Reading the interface of a minibinder against a bacterial DUF4376 domain-containing protein

The target, a DUF4376 domain-containing protein: MFYKIDEEVFFNQNVYIKKVDLEGLEGEDTYFLDKLNDDELKALGFARVSEQELPSFDEKTQDLIREEGLDESSNTFHIRYRVQEKSLDALKEIKLDEIRAKRDEALESGIVYNEHTFQTSQKDKLNINGAVTNLMLDMQSRSGSIKEIVWIDIEDKKVIFTPQEFLQFAAAVAYNTQEITFKANALKEKVEQAISKEELEGVKWEI

The starting binder, 79 residues long: GMTKEEVVREFERQMRGHERAHARALARGDKARMDEILMDMIFTFLDVAKKNDAEVLSRLVNVFLLSHAENAKAVEAAQ

A model of the two together, with the target as the first chain:
């Protein structure tokens, strides 16, 4: 790989065709760049590229900084890498993303209720709320037409609730959502208040 | 008119009032009054819900269910 000095771009070909004009005669000179010494390369406006081997680093706690520049004394374009620790603020953002992911996973992990596991996706919760609203409308009318509510557990088994049992089930789902949300918020506050990497590493989603 | 946030906050205040009434009825063992309080909560919800859009309705259902959960939790603790 070569570096075209004036254009400040990489040249990833070995064959360079230079157009020449000698006293009104147009022609082409062909160069095989790997066959040239450093003085010949420099005269054509090229430098060799020397790239450091990529270092290992921990993507969670470290950044890889690419540093490059032309060394005119050696006519070599160096690409070097420096491993740098992430700032506390950068680590906080990563931890917050982890907390949000765990929160979302927990919110959709279902709820165990009376020895059945029920799905708790956003759509499942909307359906539960819709059923609660319909039940309340029926109770307001005093018709009592809704005698039972059938809900499907995660294993596709039918669970039959009386109206009062269904309200209790729906309340358990709402309470579960509140508890998960509160847990996430408490952990986010600990992240925001952390003043060291050690404090931050101690903030964990534990179930 | 009230904003959506003000509507939800006022509904939350009303549900907390019902929770206090339920706690008093529970302390007396007044099951008939506890049933009336559930009906009062339902009527309060429906009166607010019919005046508001789907976004507010969803928030009101959540508030109602959390208040009902607190009442249920109190009954369980008293047994």
């Amino acid at each position: 790989m070569f570096y075209k000095i004036d254009e400040e771009v990489f040249f990833n070909q070995n064959v360079y065709i230079k157009k020449v004009d000698l006293e009104g005669l147009e022609g082409e000179d062909t160069y095989f760049l790997d066959k040239l010494n450093d003085d010949e390369l420099k005269a054509l406006g090229f430098a060799r590229v020397s790239e450091q081997e990529l270092p290992s680093f921990d993507e969670k706690t470290q950044d890889l900084i690419r540093e490059e520049g032309l060394d005119e004394s050696s006519n070599t374009f160096h690409i070097r890498y420096r491993v740098q620790e992430k700032s506390l603020d950068a680590l906080k953002e990563i931890k917050l993303d982890e907390i949000r992911a765990k929160r979302d996973e927990a919110l959709e992990s279902g709820i165990v209720y009376n020895e059945h596991t029920f799905q708790t996706s956003q759509k499942d919760k909307l359906n539960i709320n819709g059923a609660v609203t319909n039940l309340m409308l029926d109770m307001q009318s005093r018709s009592g037409s809704i005698k039972e509510i059938v809900w499907i557990d995660i294993e596709d088994k039918k669970v039959i609730f009386t109206p009062q049992e269904f309200l209790q089930f729906a309340a358990a789902v709402a309470y579960n959502t509140q508890e998960i949300t509160f847990k996430a918020n408490a952990l986010k506050e600990k992240v925001e208040q952390a003043i060291s990497k050690e404090e931050l590493e101690g903030v964990k989603w534990e179930i | 008119g009230m904003t959506k946030e003000e509507v939800v906050r006022e509904f939350e205040r009303q549900m907390r009032g019902h929770e206090r009434a339920h706690a008093r009825a529970l302390a007396r063992g007044d099951k008939a009054r506890m049933d009336e309080i559930l009906m009062d909560m339902i009527f309060t919800f429906l009166d607010v819900a019919k005046k508001n859009d789907a976004e507010v309705l969803s928030r009101l259902v959540n508030v109602f269910l959390l208040s009902h959960a607190e009442n249920a939790k109190a009954v369980e603790a008293a047994q």

The site is almost entirely helical and draws on two stretches of the target, one from N129 to the loop residue R142 and the other from L167 to Q178. Every residue named here with a number above 100 belongs to the target, and the rest belong to the binder. At the start, the binder's second helix sets I42, F43, F45 and L46 against the patch formed by M136, L137, M139 and Q140. Its third helix spans both stretches, with V61 on N129, F64 on M136, L65 among V132, A170, A171 and A174, L66 on A174, Y175 and Q178, and H68 on L167.

All structures, and the effect of each change, are computed rather than measured. Each design is made from the current lead, meaning the best sequence so far, and is judged against it.

The first design carries L66H, and the predicted verdict is detrimental. The leucine rests against target A174, Y175 and Q178, whereas with histidine the binder cannot be placed reliably. A flat, polar ring is plausibly a poor substitute for an aliphatic side chain against an alanine methyl group and a tyrosine. The starting sequence remains the current lead.

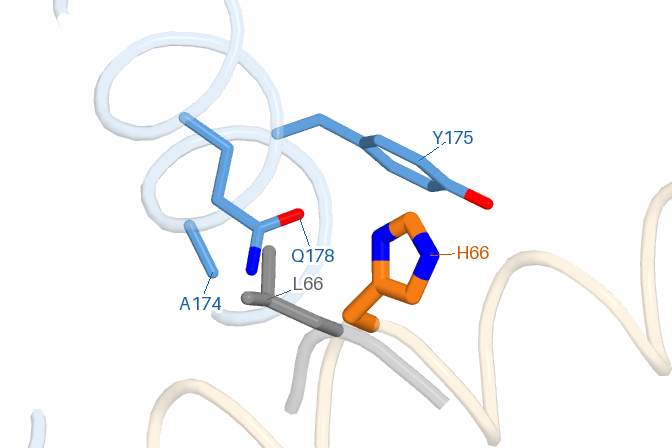
L66H beside target A174, Y175 and Q178, with the old side chain in gray, the new one in orange and the target's residues in blue. Throughout, dashed lines are the polar contacts of just the one model drawn; the text goes by what most predictions agree on, which may be fewer bonds.

The pair L38S/V61N weakens predicted affinity for the target. In the current lead, L38 on helix 2 only grazes target Q164, while V61 on helix 3 sits against N129. The variant has no dependable bound arrangement. Both changes trade a hydrophobic side chain for a polar one, so lost nonpolar packing is a reasonable guess, but we cannot say which change matters.

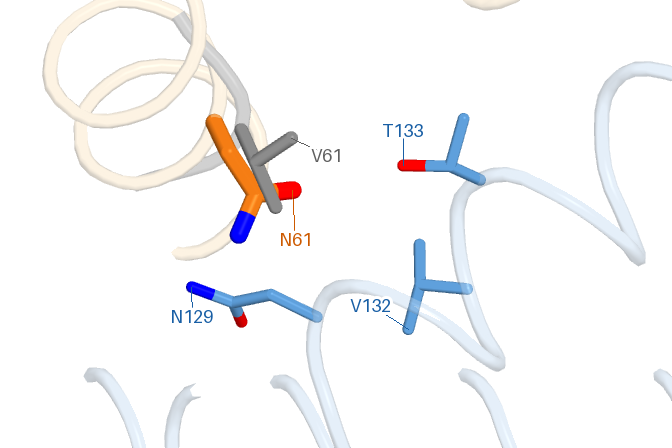
V61N near target N129, V132 and T133, with the variant laid onto the earlier design's pose.

With M39Y/L65F, modelled affinity probably sinks below that of the current lead. M39 lightly brushes target M139 and R142, and L65 nestles among V132, A170, A171 and A174. Once both are aromatic, the binder's position becomes uncertain. An alanine-rich surface lets helices approach closely and may leave little room for a rigid phenyl ring, although the tyrosine could also be responsible.

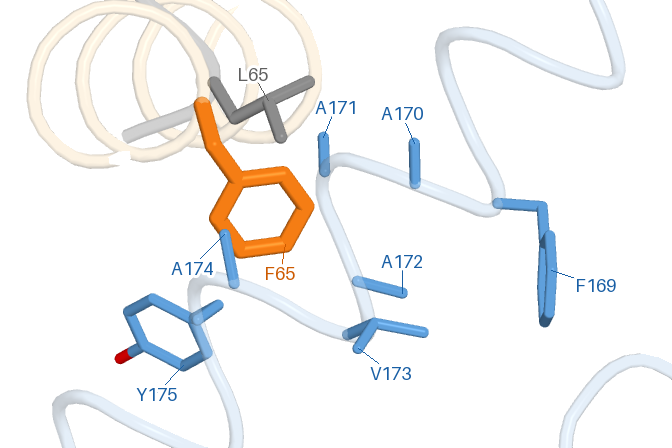
L65F beside target residues F169 through Y175, with the variant laid onto the earlier design's pose.

M39H, made alone, is computed to be detrimental. Methionine's contact with target M139 and R142 is marginal, yet the histidine variant yields no trustworthy complex. So light a contact hardly explains the result. A flexible, nonpolar chain may suit this spot better than a ring, which would also fit the design containing M39Y.

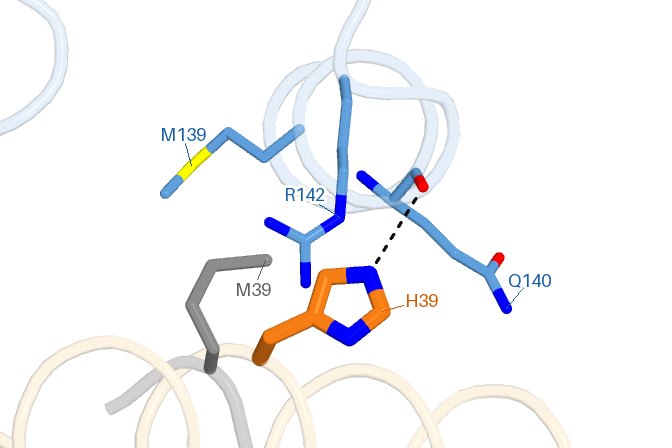
M39H beside target M139, Q140 and R142.

N62M lowers the expected affinity. The asparagine on helix 3 just reaches target A174, and with methionine the prediction does not settle on a binding mode. The contacts give no clear cause, but we can see that adding a hydrophobic group beside the interface is no guarantee of a gain.

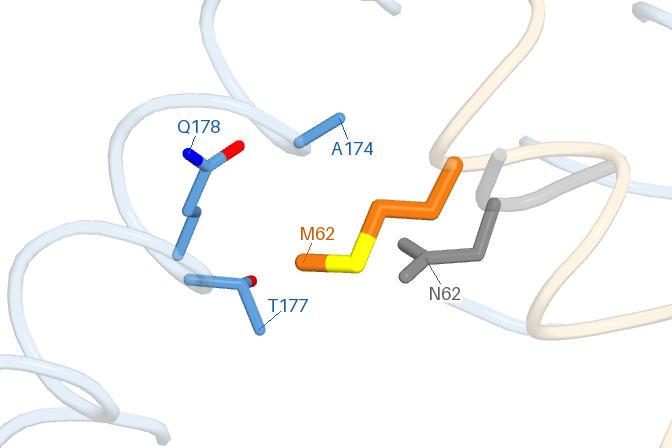
N62M beside target A174, T177 and Q178.

The F43D variant's predicted affinity probably rises far above that of the current lead. Phenylalanine on helix 2 lies against target Q140, and aspartate forms a hydrogen bond with that same residue. The likely lesson is to match polarity. A glutamine amide can donate a hydrogen bond to a carboxylate, and the positive charge of nearby target R142 should also welcome an acid. F43D is carried forward in the new lead.

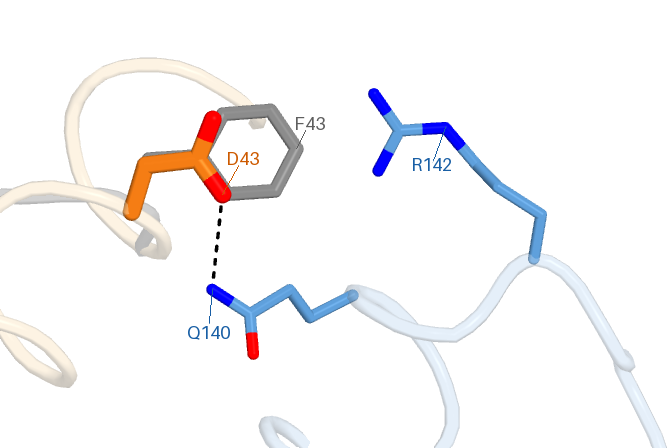
F43D beside target Q140 and R142.

Next comes E70R, and the computed verdict is beneficial. Neither glutamate nor arginine at this helix 3 position keeps a steady contact with the target, so the differences appear elsewhere. M39 now rests on target M139, and H68 both packs against Q168 and hydrogen-bonds to it, while V61 loses V132 and L66 loses Y175. The charge reversal may act indirectly, through electrostatics or the seating of the helix, but the contacts do not establish how. The current lead becomes F43D/E70R.

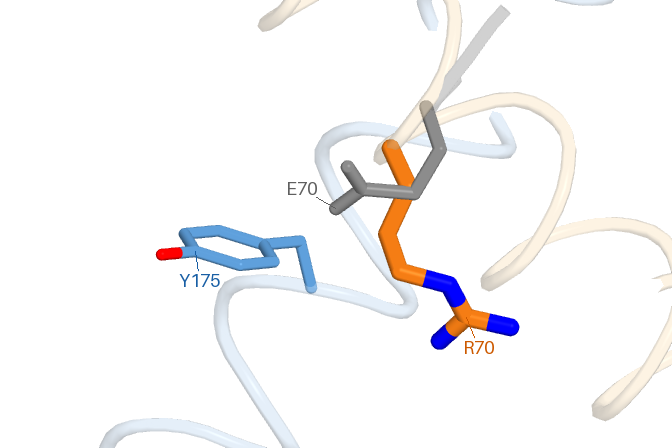
E70R shown with target Y175.

L65S/A69G weakens modelled affinity. Where L65 meets target V132, A170, A171 and A174, serine keeps only A170. Where A69 lies on A171 and Y175, glycine merely skims A171. The contacts gained with E70R disappear, and those lost with it return. Both changes strip nonpolar surface from helix 3 where it faces the target's alanines, which probably loosens the fit, though their shares cannot be separated.

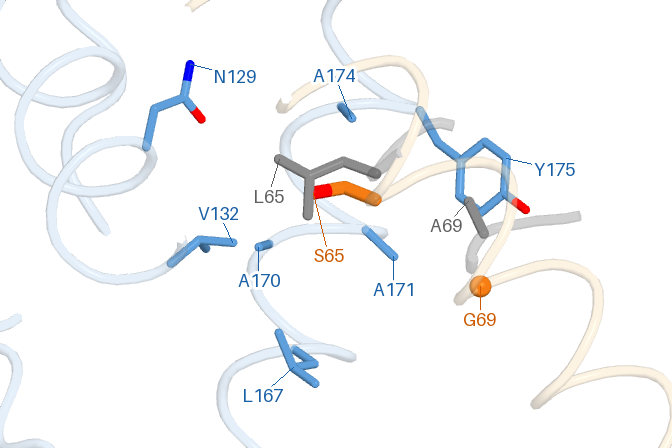
L65S/A69G among target N129, V132, L167, A170, A171, A174 and Y175.

For F64A/A72S, computed affinity probably falls far below that of the current lead. The ring of F64 presses on target M136, which alanine scarcely reaches, and serine gives up the faint contact of A72 with Q168. Elsewhere, M39 leaves M139, L66 exchanges Q178 for Y175, H68 loses its hydrogen bond to Q168, and V61 regains V132. Aromatic rings pair well with methionine, so removing the phenylalanine is a tempting explanation, but neither change is tested alone.

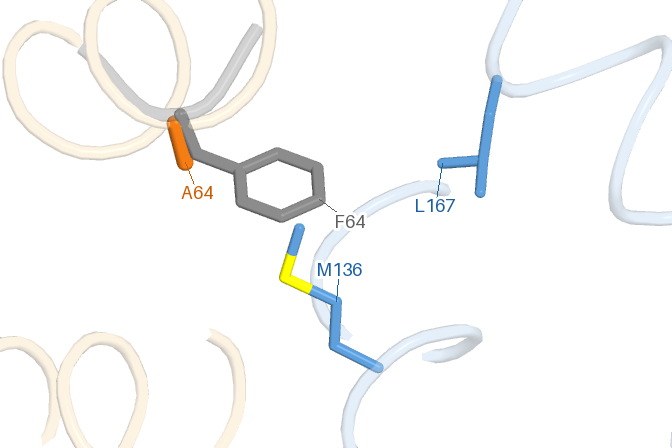
F64A beside target M136 and L167.

V61L is predicted to be inconsequential. Leucine leans on target N129 just as valine does. Further along helix 3, some packing is lost, namely L65 with V132, H68 with Q168 and A69 with Y175. The position appears to tolerate a larger aliphatic group without profiting from it, and the current lead keeps valine.

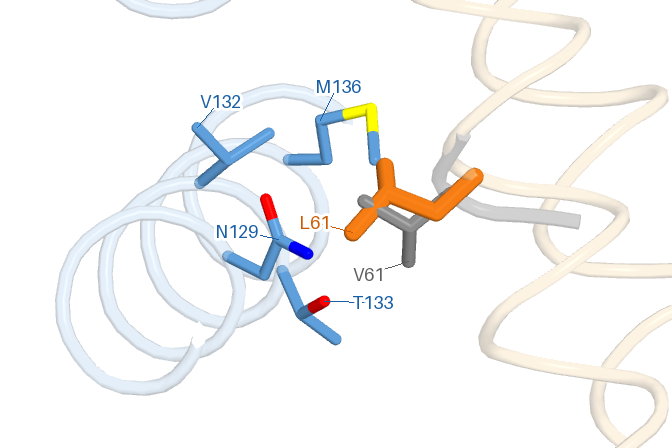
V61L beside target N129, V132, T133 and M136.

H68N reduces predicted affinity for the target. Histidine fits against target L167, Q168 and A171 and hydrogen-bonds to Q168, whereas asparagine retains only a glancing contact with L167. Asparagine can form hydrogen bonds too, but it presumably lacks the reach and broad face of the imidazole ring. The current lead is still F43D/E70R.

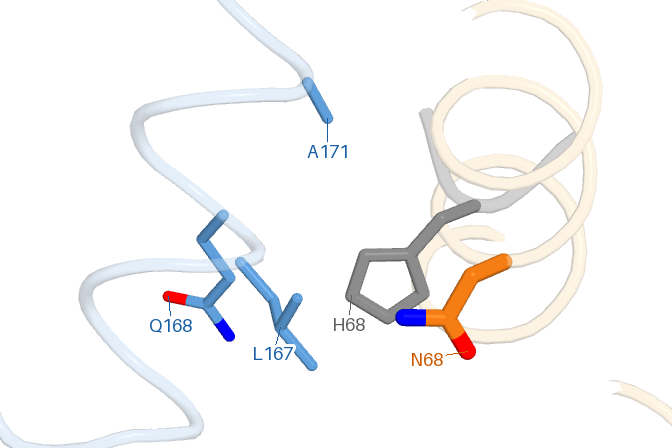
H68N beside target L167, Q168 and A171.

The L46G/A72L variant's modelled affinity probably climbs above that of the current lead. On helix 2, glycine keeps only a trace of leucine's packing against target L137 and Q140. On helix 3, the new leucine settles onto Q168, which alanine hardly reached. Around position 46, I42 gains Q140, F45 gains T133, and the hydrogen bond between D43 and Q140 gives way to one involving the backbone. H68 loses both its packing and its hydrogen bond with Q168.

Perhaps removing bulk lets helix 2 reseat, or perhaps the longer side chain at 72 usefully covers the glutamine. The gain belongs to the pair, and both changes are kept, making the current lead F43D/L46G/E70R/A72L.

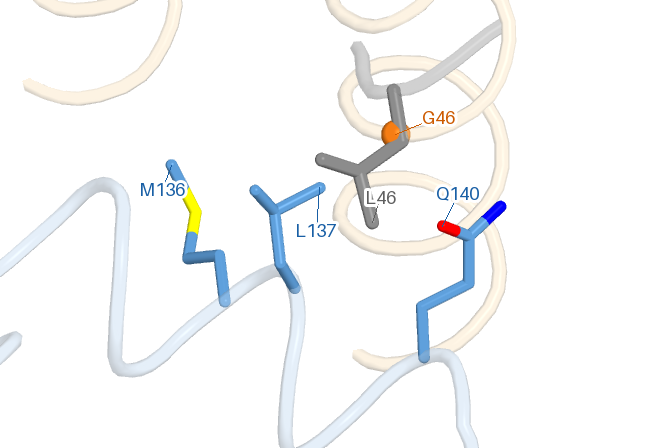
L46G beside target M136, L137 and Q140.

For K73M, the computed verdict is inconsequential. Methionine lies against target Y175 as lysine does, although A69 loses its contact with that ring. This suggests that lysine works here through its hydrocarbon stem and that its charge is dispensable. The change is not adopted.

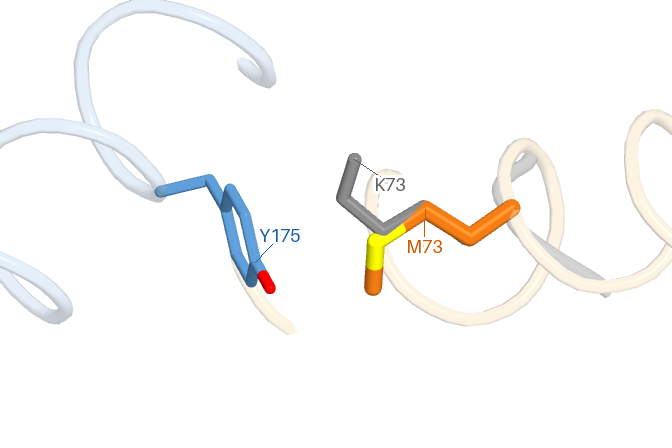
K73M beside target Y175.

K73R leaves predicted affinity about as it is. Arginine preserves the packing against target Y175 and adds a hydrogen bond to it. An extra hydrogen bond need not pay, possibly because it only replaces one that water would supply. Lysine stays.

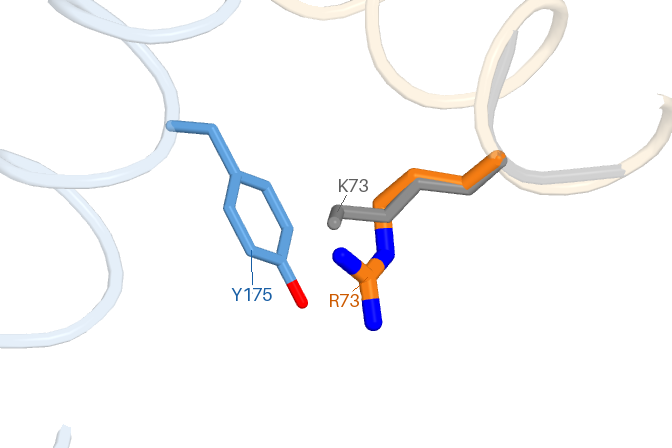
K73R beside target Y175.

The K50Y variant's expected affinity probably stays level with that of the current lead. Lysine on helix 2 hydrogen-bonds to target Q140, while tyrosine finds no lasting partner on the target. Meanwhile F45 picks up L137, and L57 loses T133. Either the lysine's bond is worth little or these shifts offset its loss, and the current lead is unchanged.

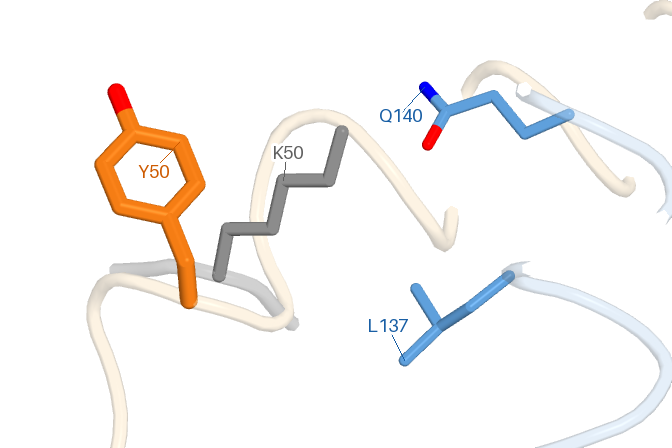
K50Y shown with target L137 and Q140.

K50V is modelled as inconsequential. Valine also gives up the hydrogen bond to target Q140 and makes no consistent contact of its own, this time with no shifts elsewhere. Since an aromatic and a small branched residue both do about as well as lysine, the simpler reading is that this bond contributes little.

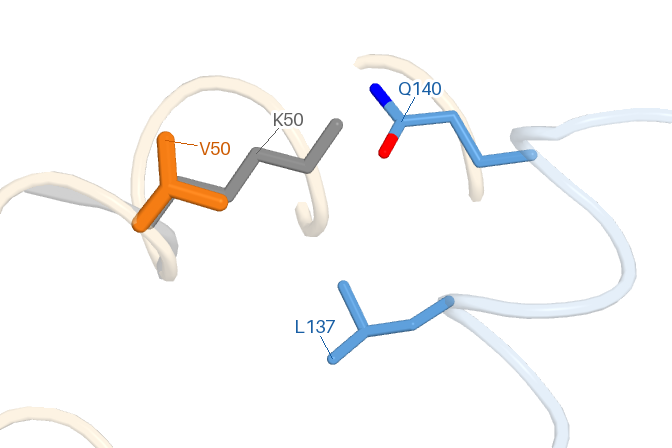
K50V shown with target L137 and Q140.

The best design overall is F43D/L46G/E70R/A72L, which is predicted to bind far better than the start. Its sequence is: GMTKEEVVREFERQMRGHERAHARALARGDKARMDEILMDMIDTFGDVAKKNDAEVLSRLVNVFLLSHARNLKAVEAAQ

Its interface is predicted with confidence. On helix 2, M39 meets target M139 and R142, I42 covers M136, M139 and Q140, and F45 lies on T133 and M136. D43 forms a salt bridge with R142 and a backbone hydrogen bond with Q140, to which D47 and K50 also hydrogen-bond. Helix 3 places L57 on T133, V61 on N129 and V132, and F64 on M136. It continues with L65 among V132, A170, A171 and A174, L66 on A174 and Q178, H68 on L167 and A171, A69 on A171 and Y175, L72 on Q168 and K73 on Y175.

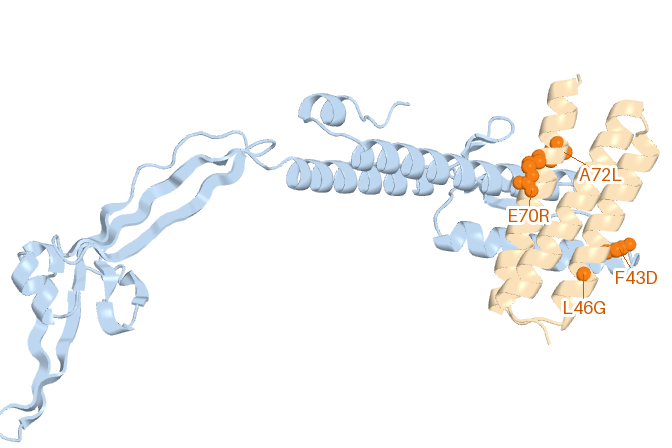
The whole final complex, with the target in pale blue, the binder in pale orange and the side chains that differ from the start as orange spheres.

What, then, does this target want? The predictions favor a largely nonpolar binder face over target M136 and the alanines A170, A171 and A174, with a polar partner for Q140 and R142. Single changes give the firmest advice, which is aspartate rather than phenylalanine at binder position 43, leucine at 66, histidine at 68, methionine at 39, and arginine rather than glutamate at 70, even though that residue has no steady target contact. Paired changes suggest, less certainly, an aromatic ring at 64, leucine at 65, alanine at 69, and glycine at 46 together with leucine at 72. I42 and F45 also cover M136, but they are never varied.

The predictions leave room for valine or leucine at 61, for a long side chain, charged or not, at 73, and for quite different residues at 50. They disfavor histidine at 39 or 66, methionine at 62 and asparagine at 68, as well as designs that make 38 and 61 polar together, make 39 and 65 aromatic together, or pare down the side chains that helix 3 lays against the center of the site.